The starting design was a helical minibinder of 75 residues, and it had no dependable placement on its target, a DUF3885 domain-containing protein from Bacillales. All the structures described here were modelled, and every effect on binding came from a calculation rather than an experiment.

Target sequence, which may be one domain of the protein: MDYSYEEFLEDLDAGREIHFVYKNENYYMGAGTGRFMFWKFYDSASEIIGEDSKDLLRKVILDGKQIKELWNLLKIDSVFR

Starting binder sequence: SEKDREIVRKYLVKEVASMSPEELEELMASKSDEELAEYFFELAREIAEREGLDVPSQALRPIAKAALELFRRLN

Co-folded model of the target and the binder:
């Protein structure tokens, strides 16, 4: 049974750390100190900050598309508390 | 506190993930398992001190180990 986009939304909104792979690159999403954050592993300039999970998801664009549009191409590597 | 431990873990992961692939590869190749564990522990301790977080050394070791295991799996 595959991890669903709906499960992803719930986990992100709960402040869990989510690591995913897209085009062989590793990415991070989660709640930081006071805000939600996204960054690409090994790329210190990639950080995007959102006010909440919804704001973050709106701001994250990969190949001109939002994560919802790319969901079939993402592999969720880990979900942490 | 448990909140402080979470902050240390998040910042440790972020700090190591900010290295270039070449820097991380060199770090992982140049050190033994024991040396890498100590390196990650020292980073966690520095983060706790820098951020003014109350995390005892005994709690930093599992945090460091978990972070090292993560980066080994990713590489």
């Amino acid at each position: 049974m595959d991890y669903s986009y709906e499960e992803f939304l719930e986990d992100l909104d709960a402040g869990r750390e989510i690591h995913f792979v897209y085009k062989n690159e590793n990415y991070y999403m989660g709640a930081g100190t006071g805000r939600f954050m996204f960054w690409k592993f090994y790329d210190s300039a990639s950080e995007i900050i959102g006010e909440d999970s919804k704001d973050l998801l709106r701001k994250v664009i990969l190949d001109g598309k939002q994560i919802k549009e790319l969901w079939n191409l993402l592999k969720i590597d880990s979900v942490f508390r | 506190s448990e909140k402080d431990r979470e902050i240390v873990r998040k910042y440790l992961v972020k700090e190591v993930a900010s290295m270039s692939p070449e820097e991380l590869e060199e770090l992982m190749a140049s050190k033994s398992d024991e040396e890498l564990a100590e390196y990650f522990f020292e980073l966690a301790r520095e983060i706790a001190e820098r951020e003014g977080l109350d995390v005892p050394s005994q709690a930093l070791r599992p945090i460091a180990k978990a972070a090292l295991e993560l980066f080994r799996r990713l590489n």

The first step, F71M, was predicted to bind worse than the start. It exchanged an aromatic ring in the binder's fourth helix for a flexible, sulfur-containing side chain. Neither version could be placed reliably on the target, so there were no contacts to explain the difference. F71 stayed.

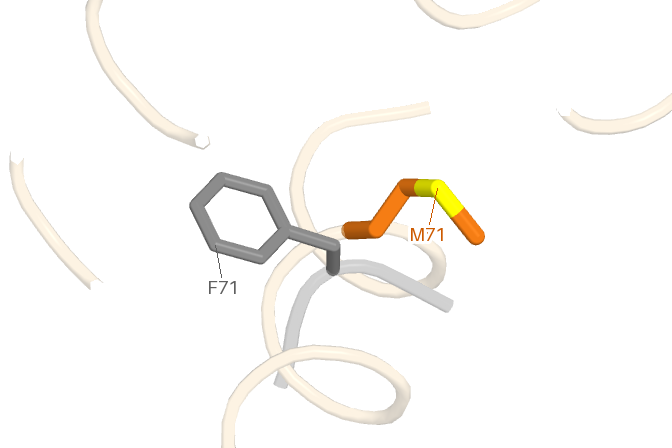
The F71M change, with no target residue near enough to draw; in close-ups, the old side chain is gray, the new one orange and target residues blue. Only one of the repeated predictions is pictured each time, with dashes for its possible hydrogen bonds; a bond that most other predictions lack is treated as absent in the text.

One turn earlier in the same helix, A67M was predicted to bind better, and it became the best design so far. The binder now took up a defined position on the target, yet M67 itself made no consistent contact there. The larger hydrophobic side chain may have helped organize the binder's own helices, but the interface offered no direct explanation.

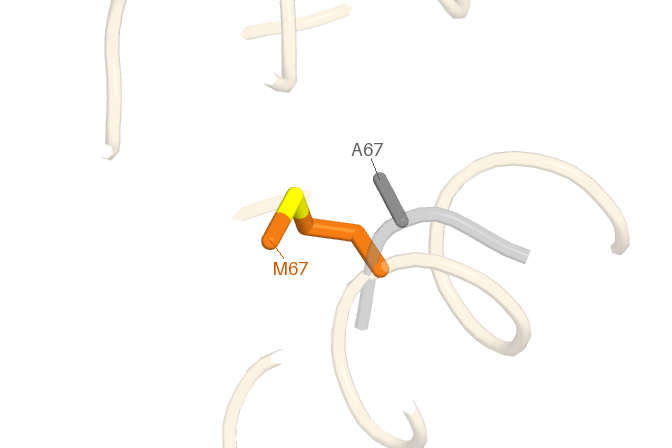
The binder's A67M change, with no target residue close enough to show.

With K14E, in the first helix, the design was predicted to bind far worse. Binder K14 had rested against target M37 and W39 and formed a salt bridge with target E47. Lysine can do both because its positive charge sits at the end of a long hydrocarbon chain. Glutamate shortened that chain and probably turned attraction to E47 into repulsion. The binder lost its defined position, and K14 was retained.

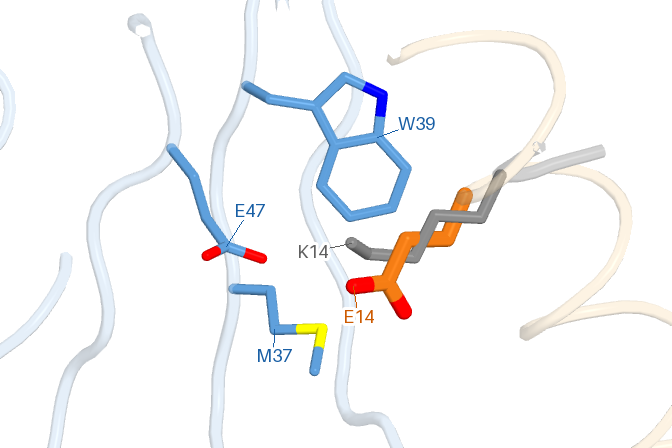
K14E on the binder, beside target M37, W39 and E47.

The paired change S57P/M67A was predicted to bind worse and was dropped. Neither of these fourth-helix positions had been in steady contact with the target, but the binder's placement became uncertain. Returning to A67 undid the earlier gain, while proline can disturb a helix. Either could have been responsible.

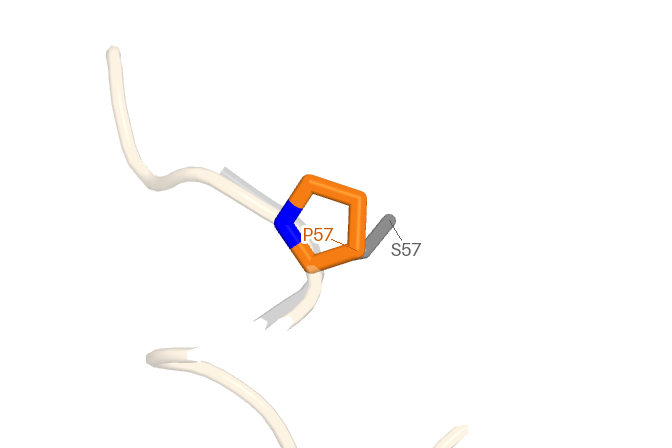
The S57P part of S57P/M67A, with no target residue within drawing range.

Next came K14I/L74H, also predicted to bind worse than the best design so far. Isoleucine could not reproduce the salt bridge from binder K14 to target E47. In the fourth helix, the more polar histidine replaced a leucine that had lain against target N26 and F41. With two contact sites altered together and no reliable model of the resulting complex, the loss could not be assigned to either. Neither change was kept.

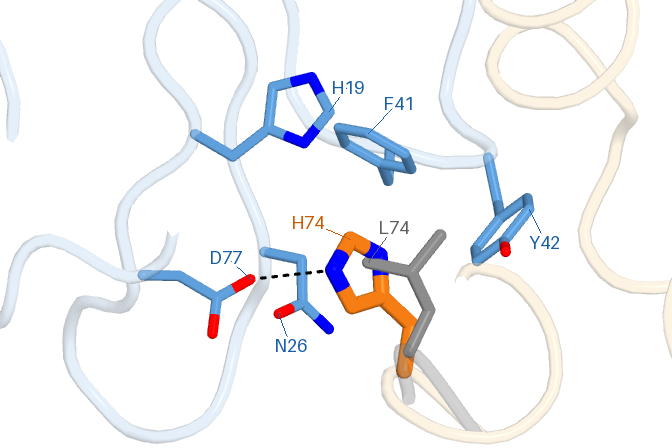
The L74H part of K14I/L74H, among target H19, N26, F41, Y42 and D77.

L74V alone was predicted to bind worse, so L74 remained. Valine is still hydrophobic, but it is shorter than leucine and branches next to the backbone, which suits a helix less well. It may have fallen short of target N26 and F41, and the binder no longer settled in a clear orientation. Hydrophobic character alone seemed insufficient here.

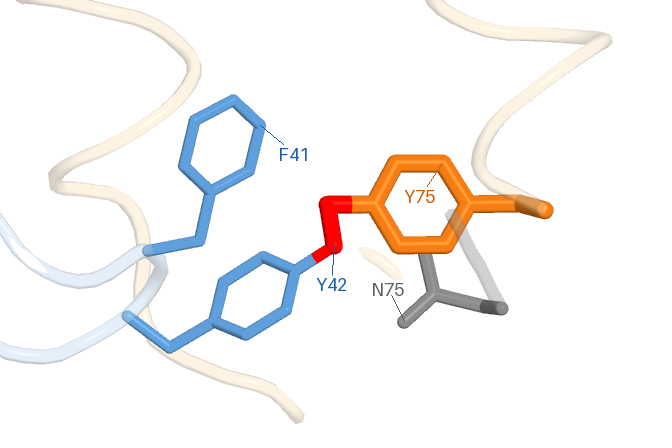
L74V on the binder, with target N26, F41 and Y42.

The design carrying R9A/N75Y was predicted to bind far worse. Binder R9, in the first helix, had formed a salt bridge with target E17, while N75, in the loop ending the binder, had hydrogen-bonded to target Y42 and nestled against it. Alanine removed the charge, and tyrosine put a large ring in place of a compact amide. Either loss could explain why the binder's position became undefined, and both changes were discarded.

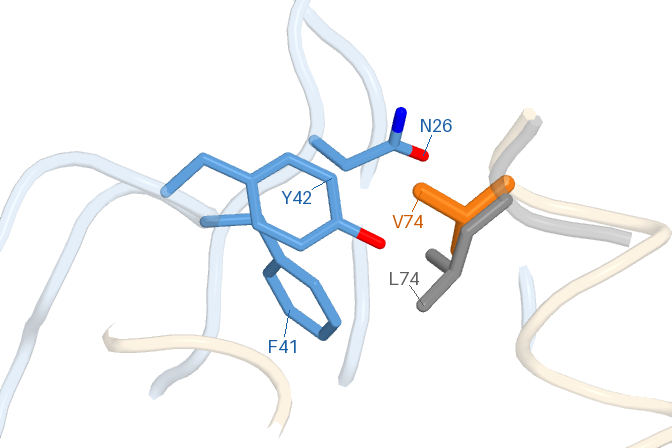
The N75Y part of R9A/N75Y, near target F41 and Y42.

E2R/K10N was predicted to bind better, and both changes joined M67 in the best design so far. Binder position 2 had no lasting target contact before or after. K10 had lain against target E17 and G32, whereas N10 hydrogen-bonded to the backbone of target G15 and A31 and touched G30 and A31. A short amide is well suited to exposed backbone, since it can both donate and accept hydrogen bonds.

The binder also shifted. Its E6 gained a salt bridge with target R16, and its I7 and Y11 met target G32, while Y11 left target T33 and binder N75 stopped packing against target Y42. The gain therefore could not be credited to the new hydrogen bonds alone.

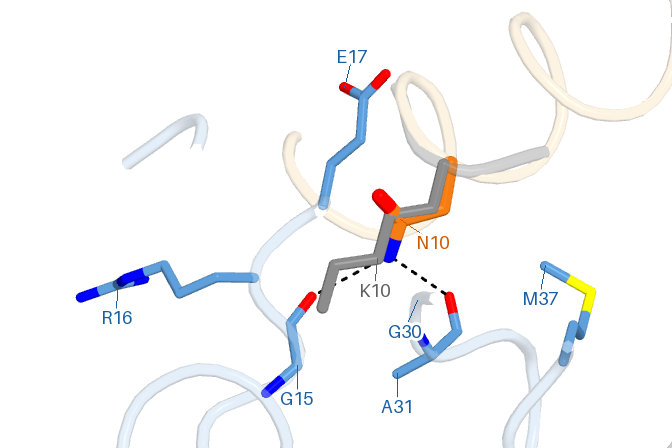
The K10N part of E2R/K10N, with target G15, R16, E17, G30, A31 and M37.

In the second helix, L24I was predicted to bind worse and was not adopted. Isoleucine contacted target Y42, as leucine had, but the binder moved. Its first helix lost the E6 salt bridge to target R16, the I7 contact with target G32 and the N10 hydrogen bond to target G15. A small difference in side-chain shape apparently carried a cost elsewhere in the interface.

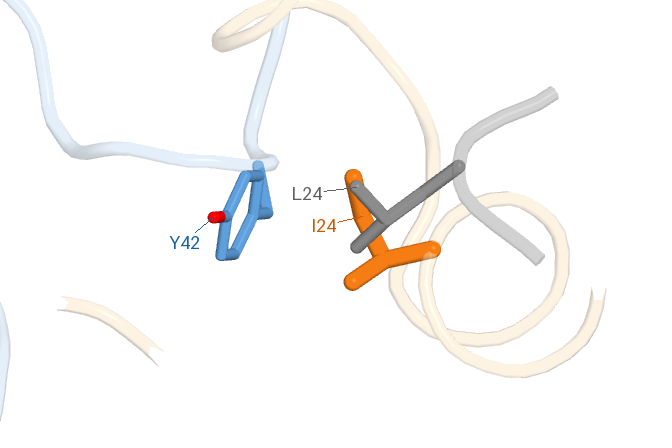
L24I on the binder, next to target Y42.

The combination L24S/L70A was likewise predicted to bind worse. S24 still touched target Y42, and binder P21 joined it there. In the fourth helix, L70 had sat against target H19 and F41, but A70 only grazed target V79 and F80. Binder V13 also lost target F41, and binder K14 lost target Y28 and M37. Shrinking both leucines plausibly loosened the fit against this aromatic surface, though their separate effects were unknown. Both leucines stayed.

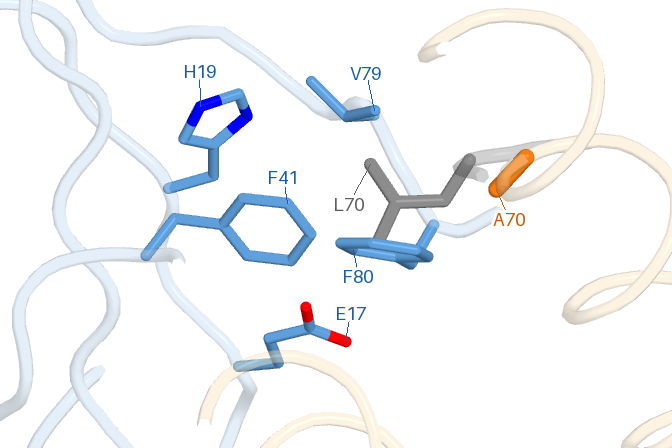
The L70A part of L24S/L70A, with target E17, H19, F41, V79 and F80.

N10I/S18M/E46K gave a design that was predicted to bind better, and all three changes were carried forward. I10 gave up the asparagine's hydrogen bonds to the target backbone and instead lay against target E17, G32 and T33. M18 kept the serine's partners, target W39 and S44, while offering more hydrophobic surface to the tryptophan. Position 46, in the binder's third helix, made no consistent contact in either form.

The binder shifted again, moving its I7 and Y11 from target G32 to T33. Binder E6 lost its salt bridge with target R16 and came near the similarly charged target E17. Improved nonpolar packing may have outweighed these polar costs, but no single change was isolated.

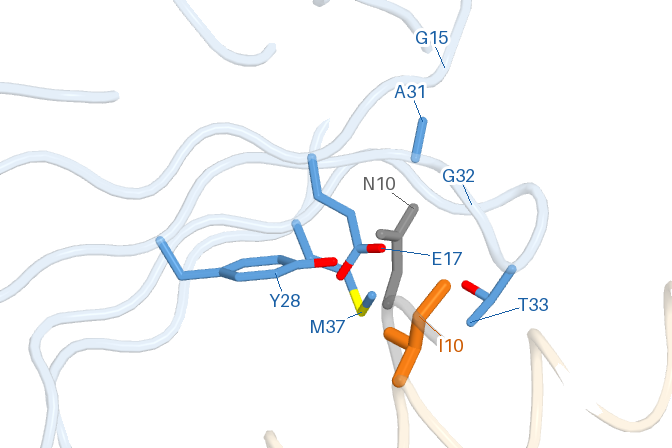
The N10I part of N10I/S18M/E46K, with target residues including E17, Y28, G32 and T33.

With R9F/K14S/L24D, the binder was predicted to bind far worse. These changes removed the positive charges that had paired with target E17 and E47, shortened the side chain lying on target W39, and put an acid where leucine had met target Y42. Binder K14 had also been near the like charge of target R35, but any relief from removing it was evidently too small. No reliable placement remained, and the set was rejected.

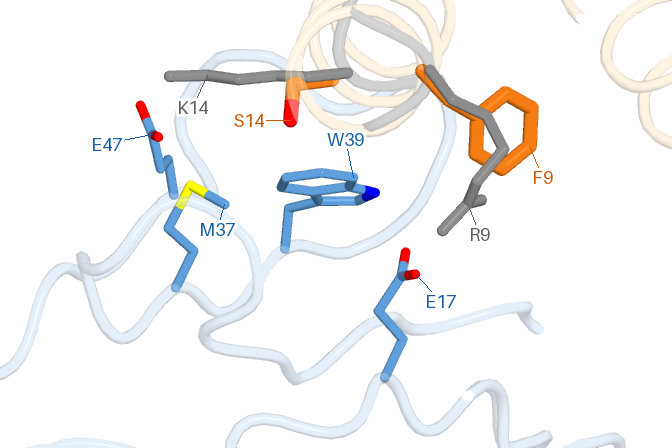
The R9F and K14S parts of R9F/K14S/L24D, with target E17, M37, W39 and E47.

The single change N75F was predicted to bind far worse, and N75 was kept. In the best design so far, that asparagine both hydrogen-bonded to target Y42 and rested against it. Phenylalanine is bulkier and has no polar group on its side chain, and with it the binder had no clear position. Together with the earlier variant containing N75Y, this suggested that the site suited a small polar residue more than another aromatic ring.

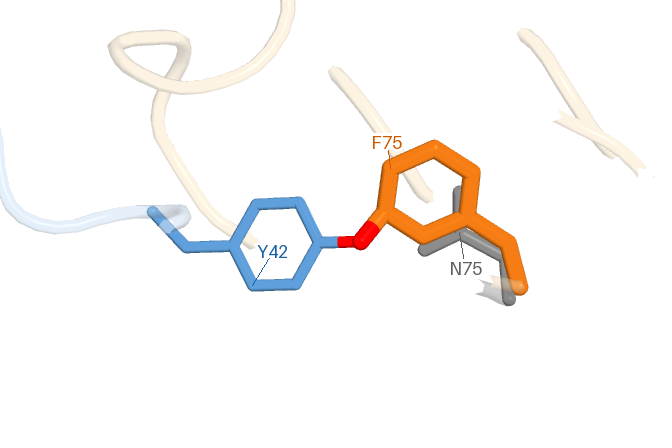
N75F on the binder, beside target Y42.

I10H/F71K was also predicted to bind far worse and was set aside. Histidine put a polar ring where I10 had fitted against target E17, G32 and T33. Binder F71 had only brushed target Y42, so a lysine there may have disturbed the binder's own packing more than the interface. The complex could no longer be modelled with confidence, and the two effects could not be separated.

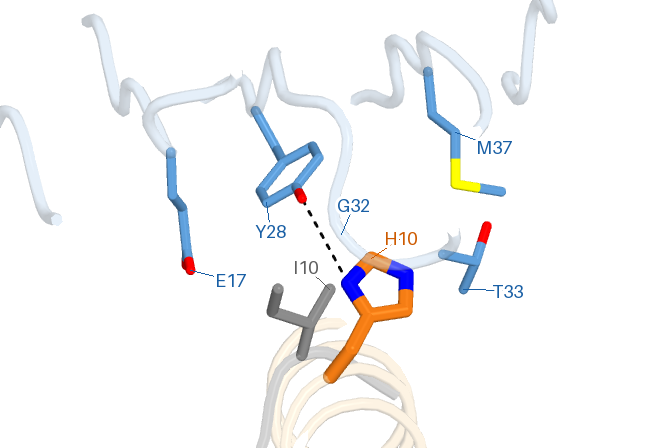
The I10H part of I10H/F71K, among target E17, Y28, G32, T33 and M37.

F71W was predicted to bind about as well as the best design so far, which therefore kept F71. Tryptophan, like phenylalanine, made only glancing contact with target Y42. The position seemed to tolerate a larger aromatic ring without gaining anything from it.

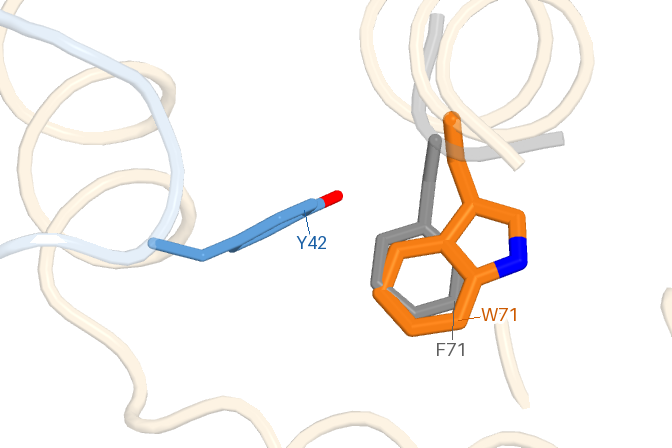
F71W on the binder, near target Y42.

L24I was then tried again, and this time it was predicted to bind better and was carried forward. I24 maintained the contact with target Y42, and binder P21 now also lay against that tyrosine. The earlier attempt had been made before N10I/S18M/E46K, and the first-helix contacts it disrupted then were already absent from this design. That may explain the reversal, and it illustrated how the value of a change can depend on the sequence around it.

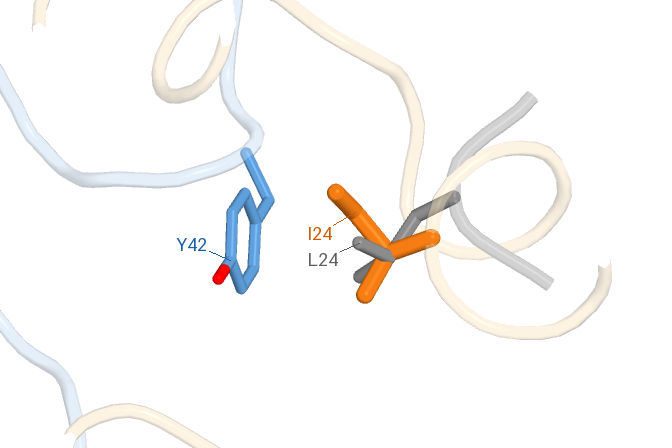
The binder's L24I change, shown with target Y42.

On its own, K14S was predicted to bind far worse, so lysine stayed. Serine still touched target W39, but the salt bridge to target E47 was gone. Glutamate and isoleucine had also lacked the positive charge, and every variant replacing K14 had lost ground. The charge pair was thus probably important, although serine also offered the tryptophan much less surface.

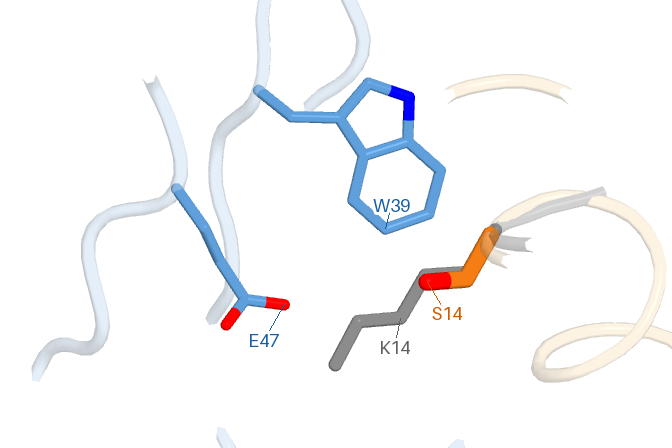
K14S on the binder, with target W39 and E47.

The I24D step left the design predicted to bind far worse, and I24 was retained. A short, negatively charged side chain replaced the hydrophobic one against target Y42, and the binder's placement became unreliable. The likely cost was pulling a carboxylate away from water without a compensating partner. The uncharged serine tried earlier had at least preserved the contact.

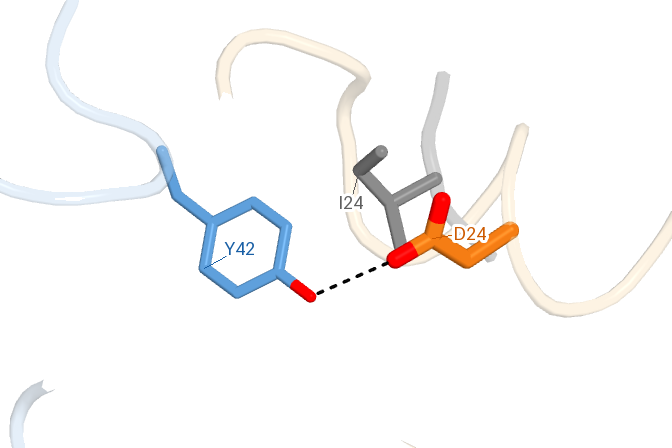
I24D on the binder, next to target Y42.

The best design overall was the one produced by the second L24I step. It differed from the start by E2R/K10I/S18M/L24I/E46K/A67M, had a confidently modelled interface and was predicted to bind far better than the starting design.

Final binder sequence: SRKDREIVRIYLVKEVAMMSPEEIEELMASKSDEELAEYFFELARKIAEREGLDVPSQALRPIAKAMLELFRRLN

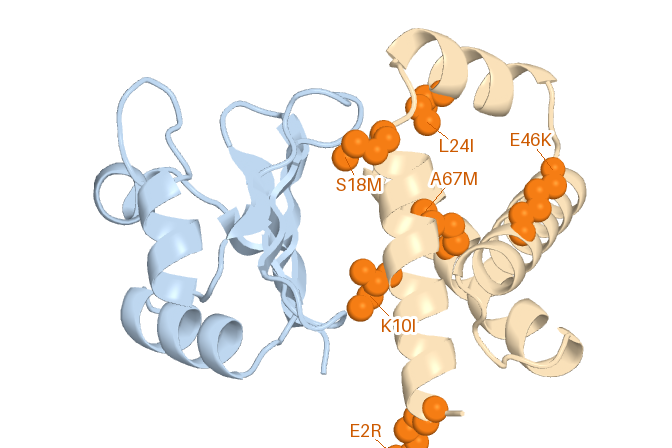
The whole final complex, with the target pale blue, the binder pale orange and the side chains that differ from the start shown as orange spheres.

Against this target, the predictions favored a binder that covered the aromatic residues W39, F41 and Y42 and supplied positive partners for the acids E17 and E47. The binder's first helix carried much of that interface. The clearest preference was for a long, positive side chain at position 14, where lysine reached both target W39 and E47. Binder R9 paired with target E17, I10 and Y11 met the target loop around T33, and M18 lay on target W39, although none of these was tested alone. Binder V13 and A17 added compact nonpolar contacts with target F41, and the A17 backbone hydrogen-bonded to that of target Y42.

Elsewhere on the binder, the predictions favored a hydrophobic residue at 24 and a small hydrogen-bonding amide at 75, both against target Y42, with leucines at 70 and 74 covering target H19, N26 and F41. They also favored methionine at 67 and an aromatic residue at 71, despite little or no direct contact. They argued against removing or reversing the charge at 14, placing an acid at 24, shortening the leucine at 74 or putting a bulky ring at 75.